The target is a DUF4440 domain-containing protein from Pseudoalteromonas.

Target sequence: MDILEKIVALEQGLHTPQMRSDIERISDYIHDEFYEDGLFSKGMTKADILTGLKHEDLSKHKIVSEDYKLVSQSRTQVIITYISALESALGERSYHAQRHSTWCRCSDDKWRLISHSATLI

Starting binder: SVPKTHKDFLEVVKEVLKGEDLDEILLSLIEVAGMNLKDEVKKYLVRKFPKKELREFIKELRKAKTAEEVIEVMKKFFKIVIKLLKEADKE

Predicted complex (target, then binder):
Amino acid sequence: MDILEKIVALEQGLHTPQMRSDIERISDYIHDEFYEDGLFSKGMTKADILTGLKHEDLSKHKIVSEDYKLVSQSRTQVIITYISALESALGERSYHAQRHSTWCRCSDDKWRLISHSATLI
Amino acid sequence: SVPKTHKDFLEVVKEVLKGEDLDEILLSLIEVAGMNLKDEVKKYLVRKFPKKELREFIKELRKAKTAEEVIEVMKKFFKIVIKLLKEADKE
Repeated sequence: MDILEKIVALEQGLHTPQMRSDIERISDYIHDEFYEDGLFSKGMTKADILTGLKHEDLSKHKIVSEDYKLVSQSRTQVIITYISALESALGERSYHAQRHSTWCRCSDDKWRLISHSATLI
Repeated sequence: SVPKTHKDFLEVVKEVLKGEDLDEILLSLIEVAGMNLKDEVKKYLVRKFPKKELREFIKELRKAKTAEEVIEVMKKFFKIVIKLLKEADKE
């Protein structure tokens, strides 16, 4: 599996209800120094995003994503971009965003998300 | 009414602000922010969100002329929601 396919699988894993509802599991995929500038959030820490996930109602919408591109890679860091949206039960899509994610290979050989940003499009 | 594009954002927010019930406006703004929160948490936010600050956000949102201006106000709104969610975790 090439590096882009591996990182895309990890990113998409974070979008699943199974991962988003399991705070201890998702927490292990997020770097302790994580930083996010989301659609309506600035300077979100790991604790901030975990707090949001604890209170999320996962029953109404799913995250869909496409157009993944590799921006850069090294032995220890990968940066990707992609387009995301929220999809309702009726298949309507909203909140289209351009996203950037930086994944780092940590000393335990595990890849963790260390930064994320989004811009509404 | 969930925004589909950047331009729709301004229209959706302006429609929400036509309401007169402060609690309904609060919950609609949370939905516009893309926060899919559990019902018990929504009830908590209705109780705890400072009404004076909510009225100030409504004023700022009414003055906004572009989606970008709406987004900047919504970022401040979102910070208060996150703070309240952290307080809910302690209870």

Every structure and outcome described here comes from prediction, not from measurement.

## Mutant 1

With N36Q, the design is expected to bind about as well as the starting binder. Binder Asn36, in a loop, makes a main-chain hydrogen bond with target Asp57. Glutamine keeps it and reaches far enough to hydrogen-bond with target His61, to no clear benefit. The starting binder remains the template, the best design so far and the basis for the next swaps.

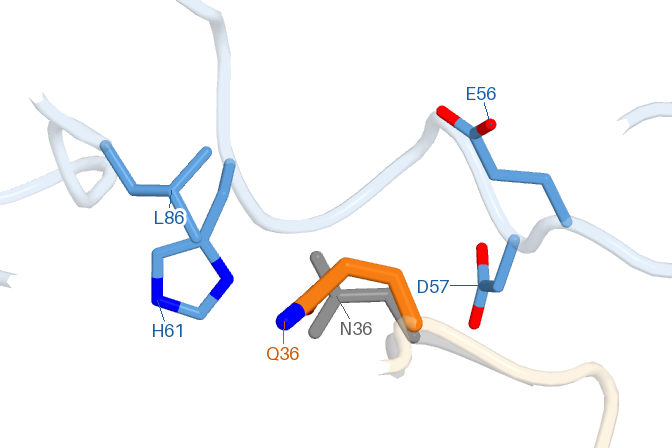
N36Q, with the old side chain in gray, the new one in orange, and target Glu56, Asp57, His61 and Leu86 in blue. Each close-up shows one of several predicted models, with close polar atoms joined by dashes; the text counts only contacts that most of the models share.

## Mutant 2

F9Y, V41L and K86D make binding far less likely, by the model. No reliable pose emerges, so only the old contacts offer clues. Binder Phe9 lies against target Phe40 and Leu120, binder Val41 touches target His55, and binder Lys86 forms a salt bridge with target Asp48. Aspartate would turn that attraction into repulsion, while the other swaps may crowd their sites. The template stays.

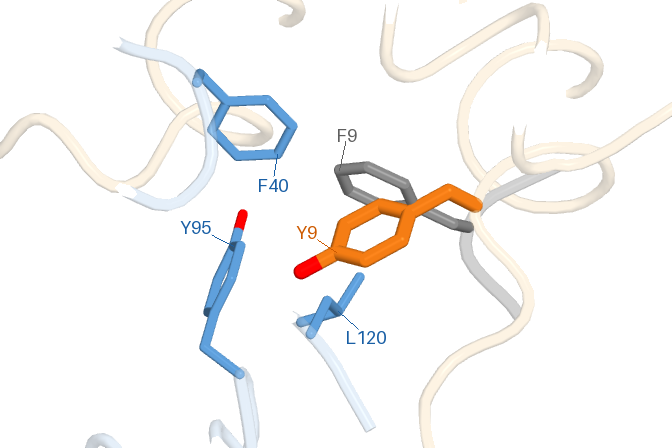
F9Y laid onto the template's pose, near target Phe40, Tyr95 and Leu120.

## Mutant 3

The mutant carrying E31D, L37R, F78E and D89N is expected to be a much weaker binder and is set aside. It cannot be placed on the target with confidence. F78E is a plausible culprit, putting a charge where a ring rested against target Phe40, Ser41 and Met44. However, D89N also removes the charge that paired with target Lys54, and L37R replaces a nonpolar neighbor of target His55.

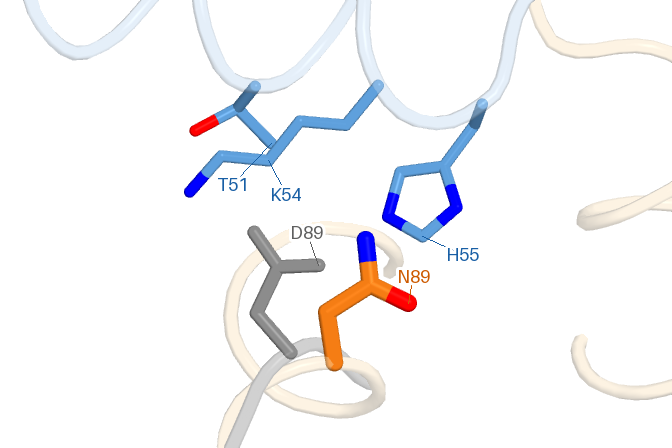
D89N superimposed on the template's pose, with target Thr51, Lys54 and His55.

## Mutant 4

A88Y alone yields what is expected to be a much stronger binder. Ala88, in the binder's fifth helix, has no consistent contact with the target. Tyrosine reaches target His55, and the neighboring binder Asp89 now rests against target Lys54. The ring probably helps enclose a histidine already bordered by binder Leu37, Val41 and Leu85. This mutant becomes the template.

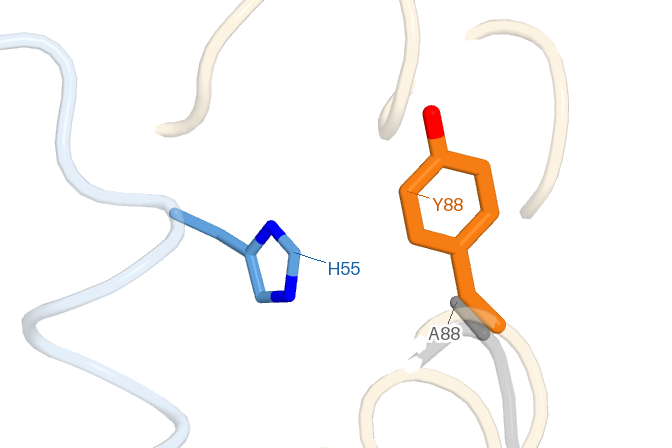
A88Y beside target His55.

## Mutant 5

With T5Y, N36H and L37K, the model finds the design far less likely to bind. Binder His36 keeps the main-chain bond to target Asp57 and touches target Leu86, while binder Lys37 stays against target His55 and bonds to the backbone of target Gly52.

Binder Thr5 only grazed target Leu120 and Ile121, whereas tyrosine leans on target His96. Meanwhile, binder Val2 and Pro3 lose their hold on target Tyr95, including a backbone hydrogen bond. The bulky ring may displace the binder's N-terminus. None of these swaps is kept.

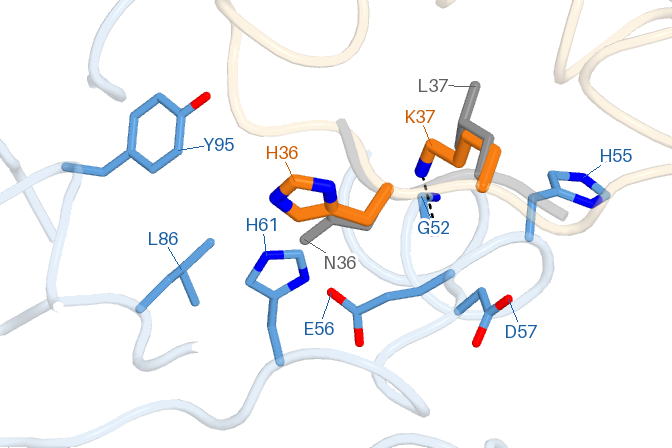
N36H and L37K among target residues including Gly52, His55, Asp57 and Leu86.

## Mutant 6

Together, H6E, F9L, N36M and V41T are expected to give a stronger binder. Binder Met36 keeps the backbone bond to target Asp57 and adds contacts with target His61, Leu86 and Tyr95, a surface that plausibly suits a flexible, nonpolar chain. Binder Thr41, similar in size to valine, adds a hydrogen bond to target His55.

Binder Leu9 retains phenylalanine's partners, and binder Glu6 keeps target Leu120 but not Ile121. Binder Lys4 gains a backbone bond to target Tyr95, although binder Asp89 loses its salt bridge. No single swap can be credited, and all four enter the template.

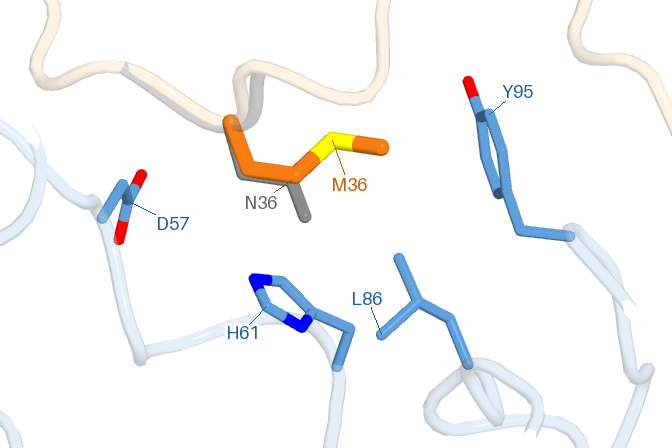
N36M with target Asp57, His61, Leu86 and Tyr95.

## Mutant 7

T5M, M36T and K38Q leave the design far less likely to bind, by the model. Binder Thr36 hydrogen-bonds to target His61 but gives up Leu86 and Tyr95, while binder Gln38 preserves lysine's contacts. At binder position 5, contact shifts from target His96 and Ile121 to Leu120, and binder Pro3 and Lys4 lose their backbone bonds to target Tyr95. A loosened grip around that tyrosine is a likely cause. The template is unchanged.

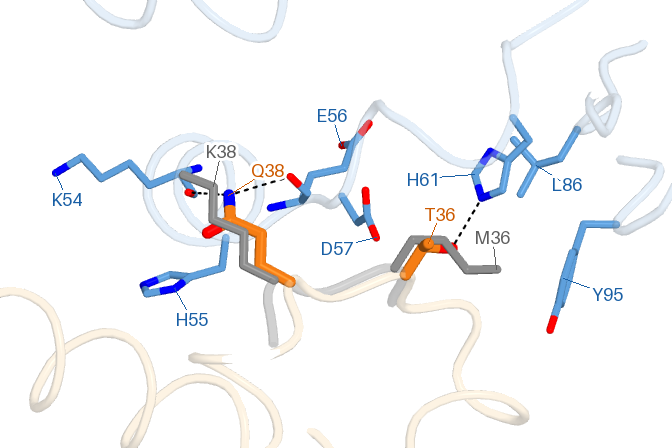
K38Q and M36T near target Lys54, His55, Glu56, Asp57, His61, Leu86 and Tyr95.

## Mutant 8

Combining E31L, F78H and Y88F makes binding more likely, by the model. Each new residue keeps its predecessor's partners on the target: binder Leu31 bonds through its backbone to Tyr95, binder His78 meets Phe40, Ser41 and Met44, and binder Phe88 lies against His55. The tyrosine hydroxyl at position 88 thus appears dispensable. Binder Met36 picks up target Leu58, but the contacts do not clearly explain the gain. This mutant takes over as the template.

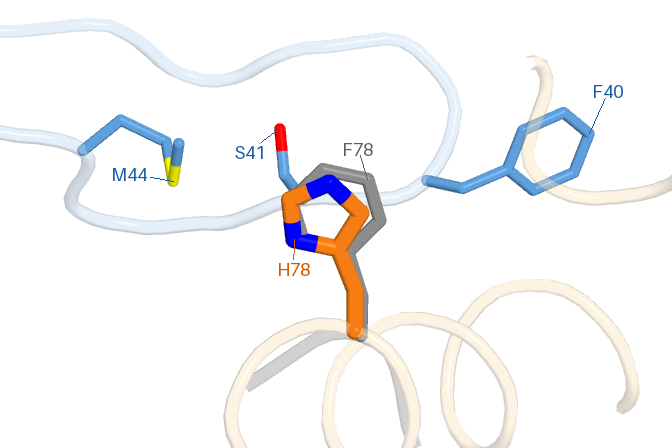
F78H against target Phe40, Ser41 and Met44.

## Mutant 9

E6K, L37F, K38R and D39P leave predicted binding about level, and the template stands. Binder Lys6 touches target Ile121 as well as Leu120, and binder Phe37 takes leucine's place against target His55. Binder Arg38 retains only the main-chain bond to that histidine, suggesting that lysine's other contacts matter little. Binder position 39 has no lasting target contact before or after.

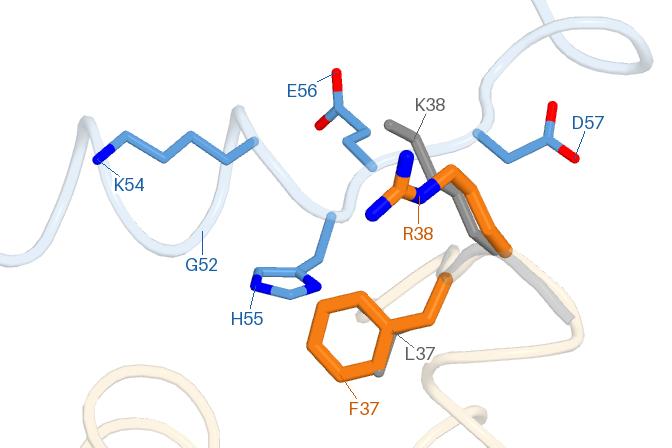
K38R and L37F alongside target Gly52, Lys54, His55, Glu56 and Asp57.

## Mutant 10

The mutant with E6T, A33G, K38T and K75D is expected to be a comparable binder and is not adopted. Binder Thr38 also keeps just the backbone bond to target His55. Binder Thr6 bonds to the main chain of target Ile121, and binder Asp75 to that of target Phe40 and Lys42. Lost packing against Phe40 from binder positions 75 and 78 may offset these additions. Binder Gly33, like alanine, only brushes that ring.

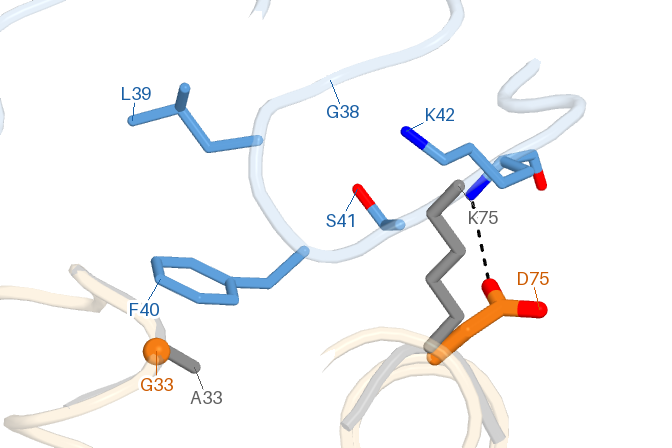
K75D and A33G beside the target stretch from Gly38 to Lys42.

## Mutant 11

After K4R, K38R and I71N, the design is about as likely to bind, by the model. Binder Arg4 preserves the backbone bonds to target Tyr95 and His96, and binder Arg38 the one to target His55, as suits interactions that need no particular side chain. Binder Asn71 trades isoleucine's contact with target Phe40 for a hydrogen bond to the backbone of target Leu39. The template is retained.

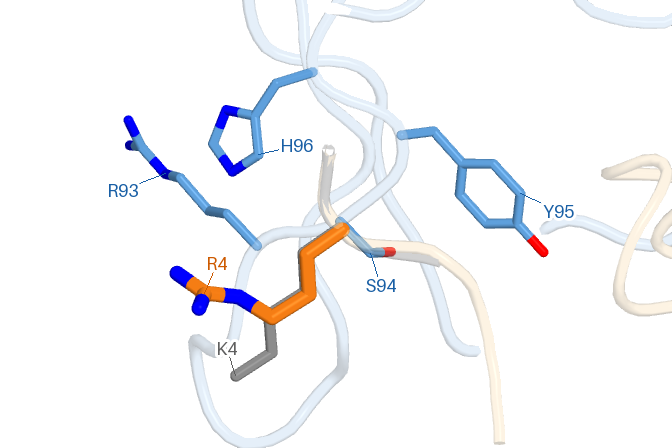
K4R with target Arg93, Ser94, Tyr95 and His96.

## Mutant 12

T41E is expected to make the binder neither stronger nor weaker. Glutamate, like threonine, touches target His55 and hydrogen-bonds to it, so the site seems to accept polar partners of different lengths. Binder Asp89 regains its salt bridge with target Lys54 without evident advantage. The template keeps Thr41.

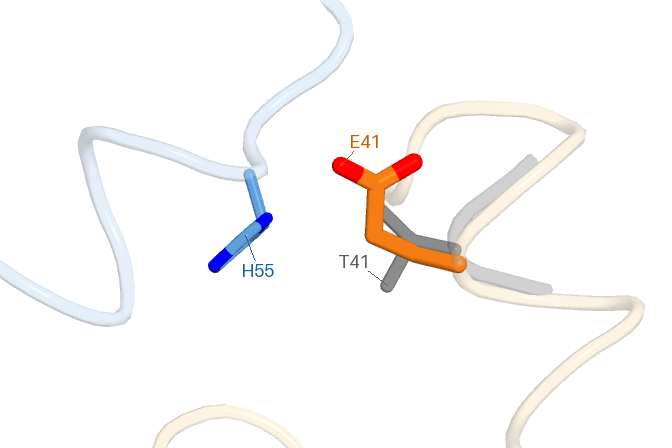
T41E next to target His55.

## Mutant 13

H78F, K86F and D89L produce what is expected to be a weaker binder, and are dropped. Binder Phe86 spreads over target Ala47, Asp48 and Thr51 but cannot form lysine's salt bridge. Binder Leu89 contacts target Thr51, Lys54 and His55 but lacks aspartate's hydrogen bond to the histidine. The restored binder Phe78 misses target Phe40. Added nonpolar surface apparently fails to make up for these losses.

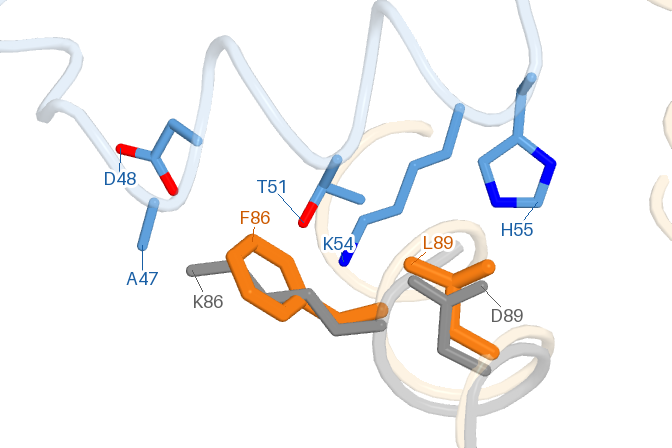
K86F and D89L facing target Ala47, Asp48, Thr51, Lys54 and His55.

## Mutant 14

V2P makes little difference to the modelled likelihood of binding. Proline keeps valine's contact with target Tyr95 and adds target Ser94, which binder Lys4 releases. Contact seems merely redistributed along the binder's N-terminus, and the template holds.

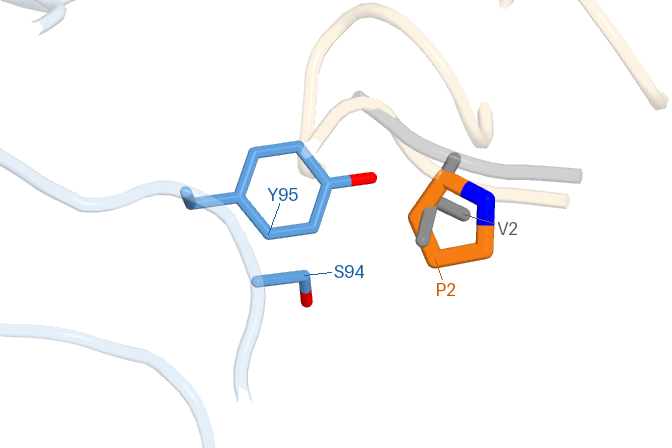
V2P beside target Ser94 and Tyr95.

## Mutant 15

With T5G, V32I and M36F, a binder of similar strength is expected. Binder Phe36 keeps all of methionine's partners and adds target His61, consistent with a site that welcomes large nonpolar groups. Binder Gly5 gives up threonine's close contact with target His96 and Ile121, yet the nearby backbone bonds survive. Binder Ile32, like valine, only skims target Phe40 and Tyr95. These swaps are not carried forward.

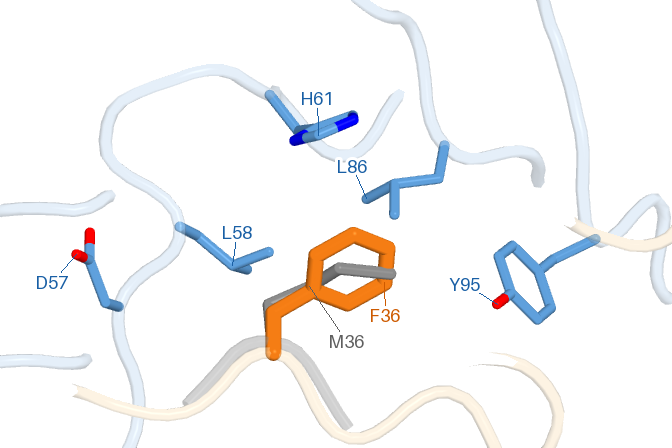
M36F among target Asp57, Leu58, His61, Leu86 and Tyr95.

## Mutant 16

The model rates the mutant with I71E, I82F and L85E as less likely to bind. Binder Glu71 nearly loses isoleucine's contact with target Phe40, and binder Glu85 puts a charge where leucine lay against target His55. Binder Phe82 adds target Thr51, but binder His78 loses target Met44. Partly burying a carboxylate or accommodating the larger ring could each carry a cost. The template stays as it is.

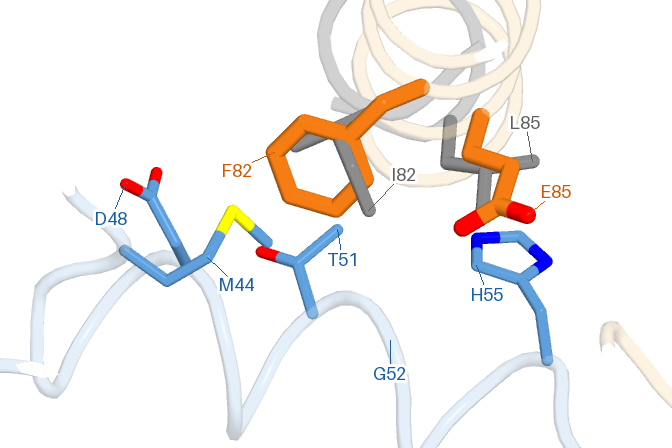
I82F and L85E opposite target Met44, Asp48, Thr51, Gly52 and His55.

## Mutant 17

T41S is expected to bind much as the template does, and does not replace it. Serine preserves both the contact and the hydrogen bond with target His55. Threonine's methyl group therefore seems to contribute little here.

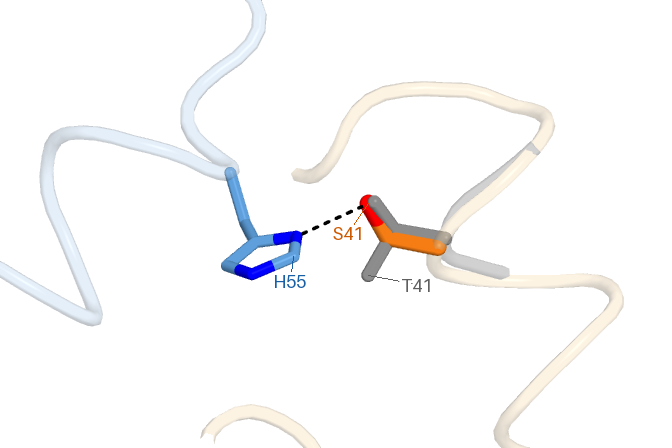
T41S with target His55.

## Mutant 18

K4Y, A33L, T41Y and D89K are expected to give a far weaker binder. The backbone of binder residue 4 leaves target Tyr95 and His96 and pairs with target Ile121 instead. Binder Tyr41 touches target His55 without a hydrogen bond, and binder Lys89 makes no stable contact, so the histidine loses polar partners. Binder Leu33 reaches target Phe40, but binder His78 loses it. The damage is probably spread over several sites, and the swaps are discarded.

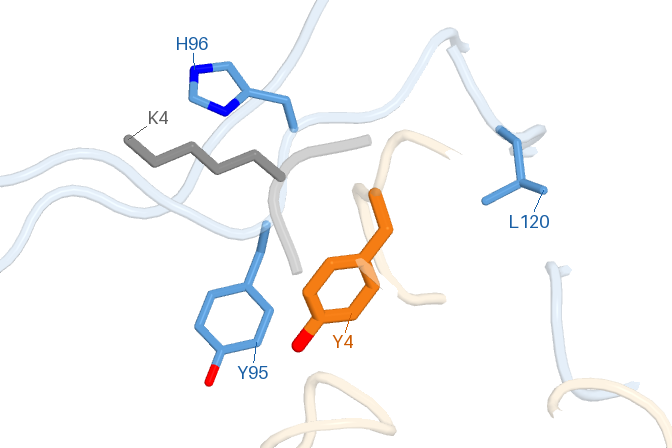
K4Y near target Tyr95, His96 and Leu120, with the template laid onto the mutant's pose.

## What the target asks of a binder

The best design overall is mutant 8, which is expected to be a far stronger binder than the starting sequence. It differs from that sequence by H6E, F9L, E31L, N36M, V41T, F78H and A88F.

Final binder: SVPKTEKDLLEVVKEVLKGEDLDEILLSLILVAGMMLKDETKKYLVRKFPKKELREFIKELRKAKTAEEVIEVMKKFHKIVIKLLKEFDKE

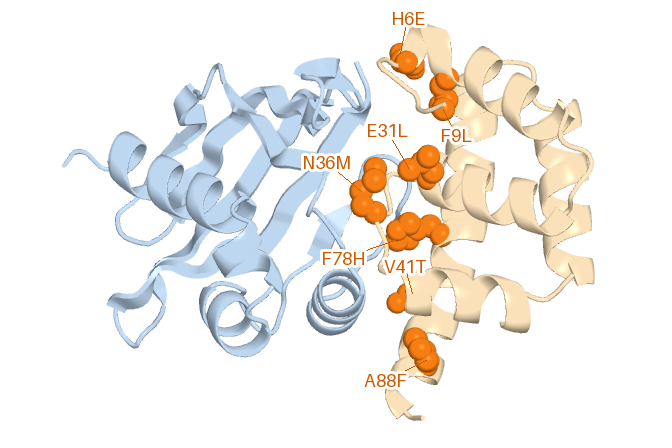
The whole final complex, with the target in pale blue, the binder in pale orange and side chains that differ from the start as orange spheres.

The predictions favor surrounding target His55. An aromatic ring at binder position 88 is the only gain traced to a single swap, and both tyrosine and phenylalanine serve. The histidine also appears to suit hydrogen-bonding partners on the binder: Asp89, and threonine, serine or glutamate at position 41.

Around target Tyr95, the favored designs pair the backbone of binder residues 3 and 4 with the target's and keep position 5 small, as threonine or glycine. Methionine or phenylalanine at binder position 36 covers target Leu58, Leu86 and Tyr95, while its backbone bonds to target Asp57. Target Phe40 and Met44 sit against a largely uncharged binder surface that includes Leu9, Ile71, Met74, His78 and Ile82, and target Asp48 pairs with binder Lys86. Binder positions 6 and 38 tolerate varied side chains.

The warnings are less certain, since they come from combined swaps. In the binder, the predictions favor avoiding bulk at position 5, leucine or tyrosine at 41, glutamate at 78 or 85, and replacement of Lys86 or Asp89. They also favor preserving the backbone pairing with target Tyr95 over adding contacts elsewhere.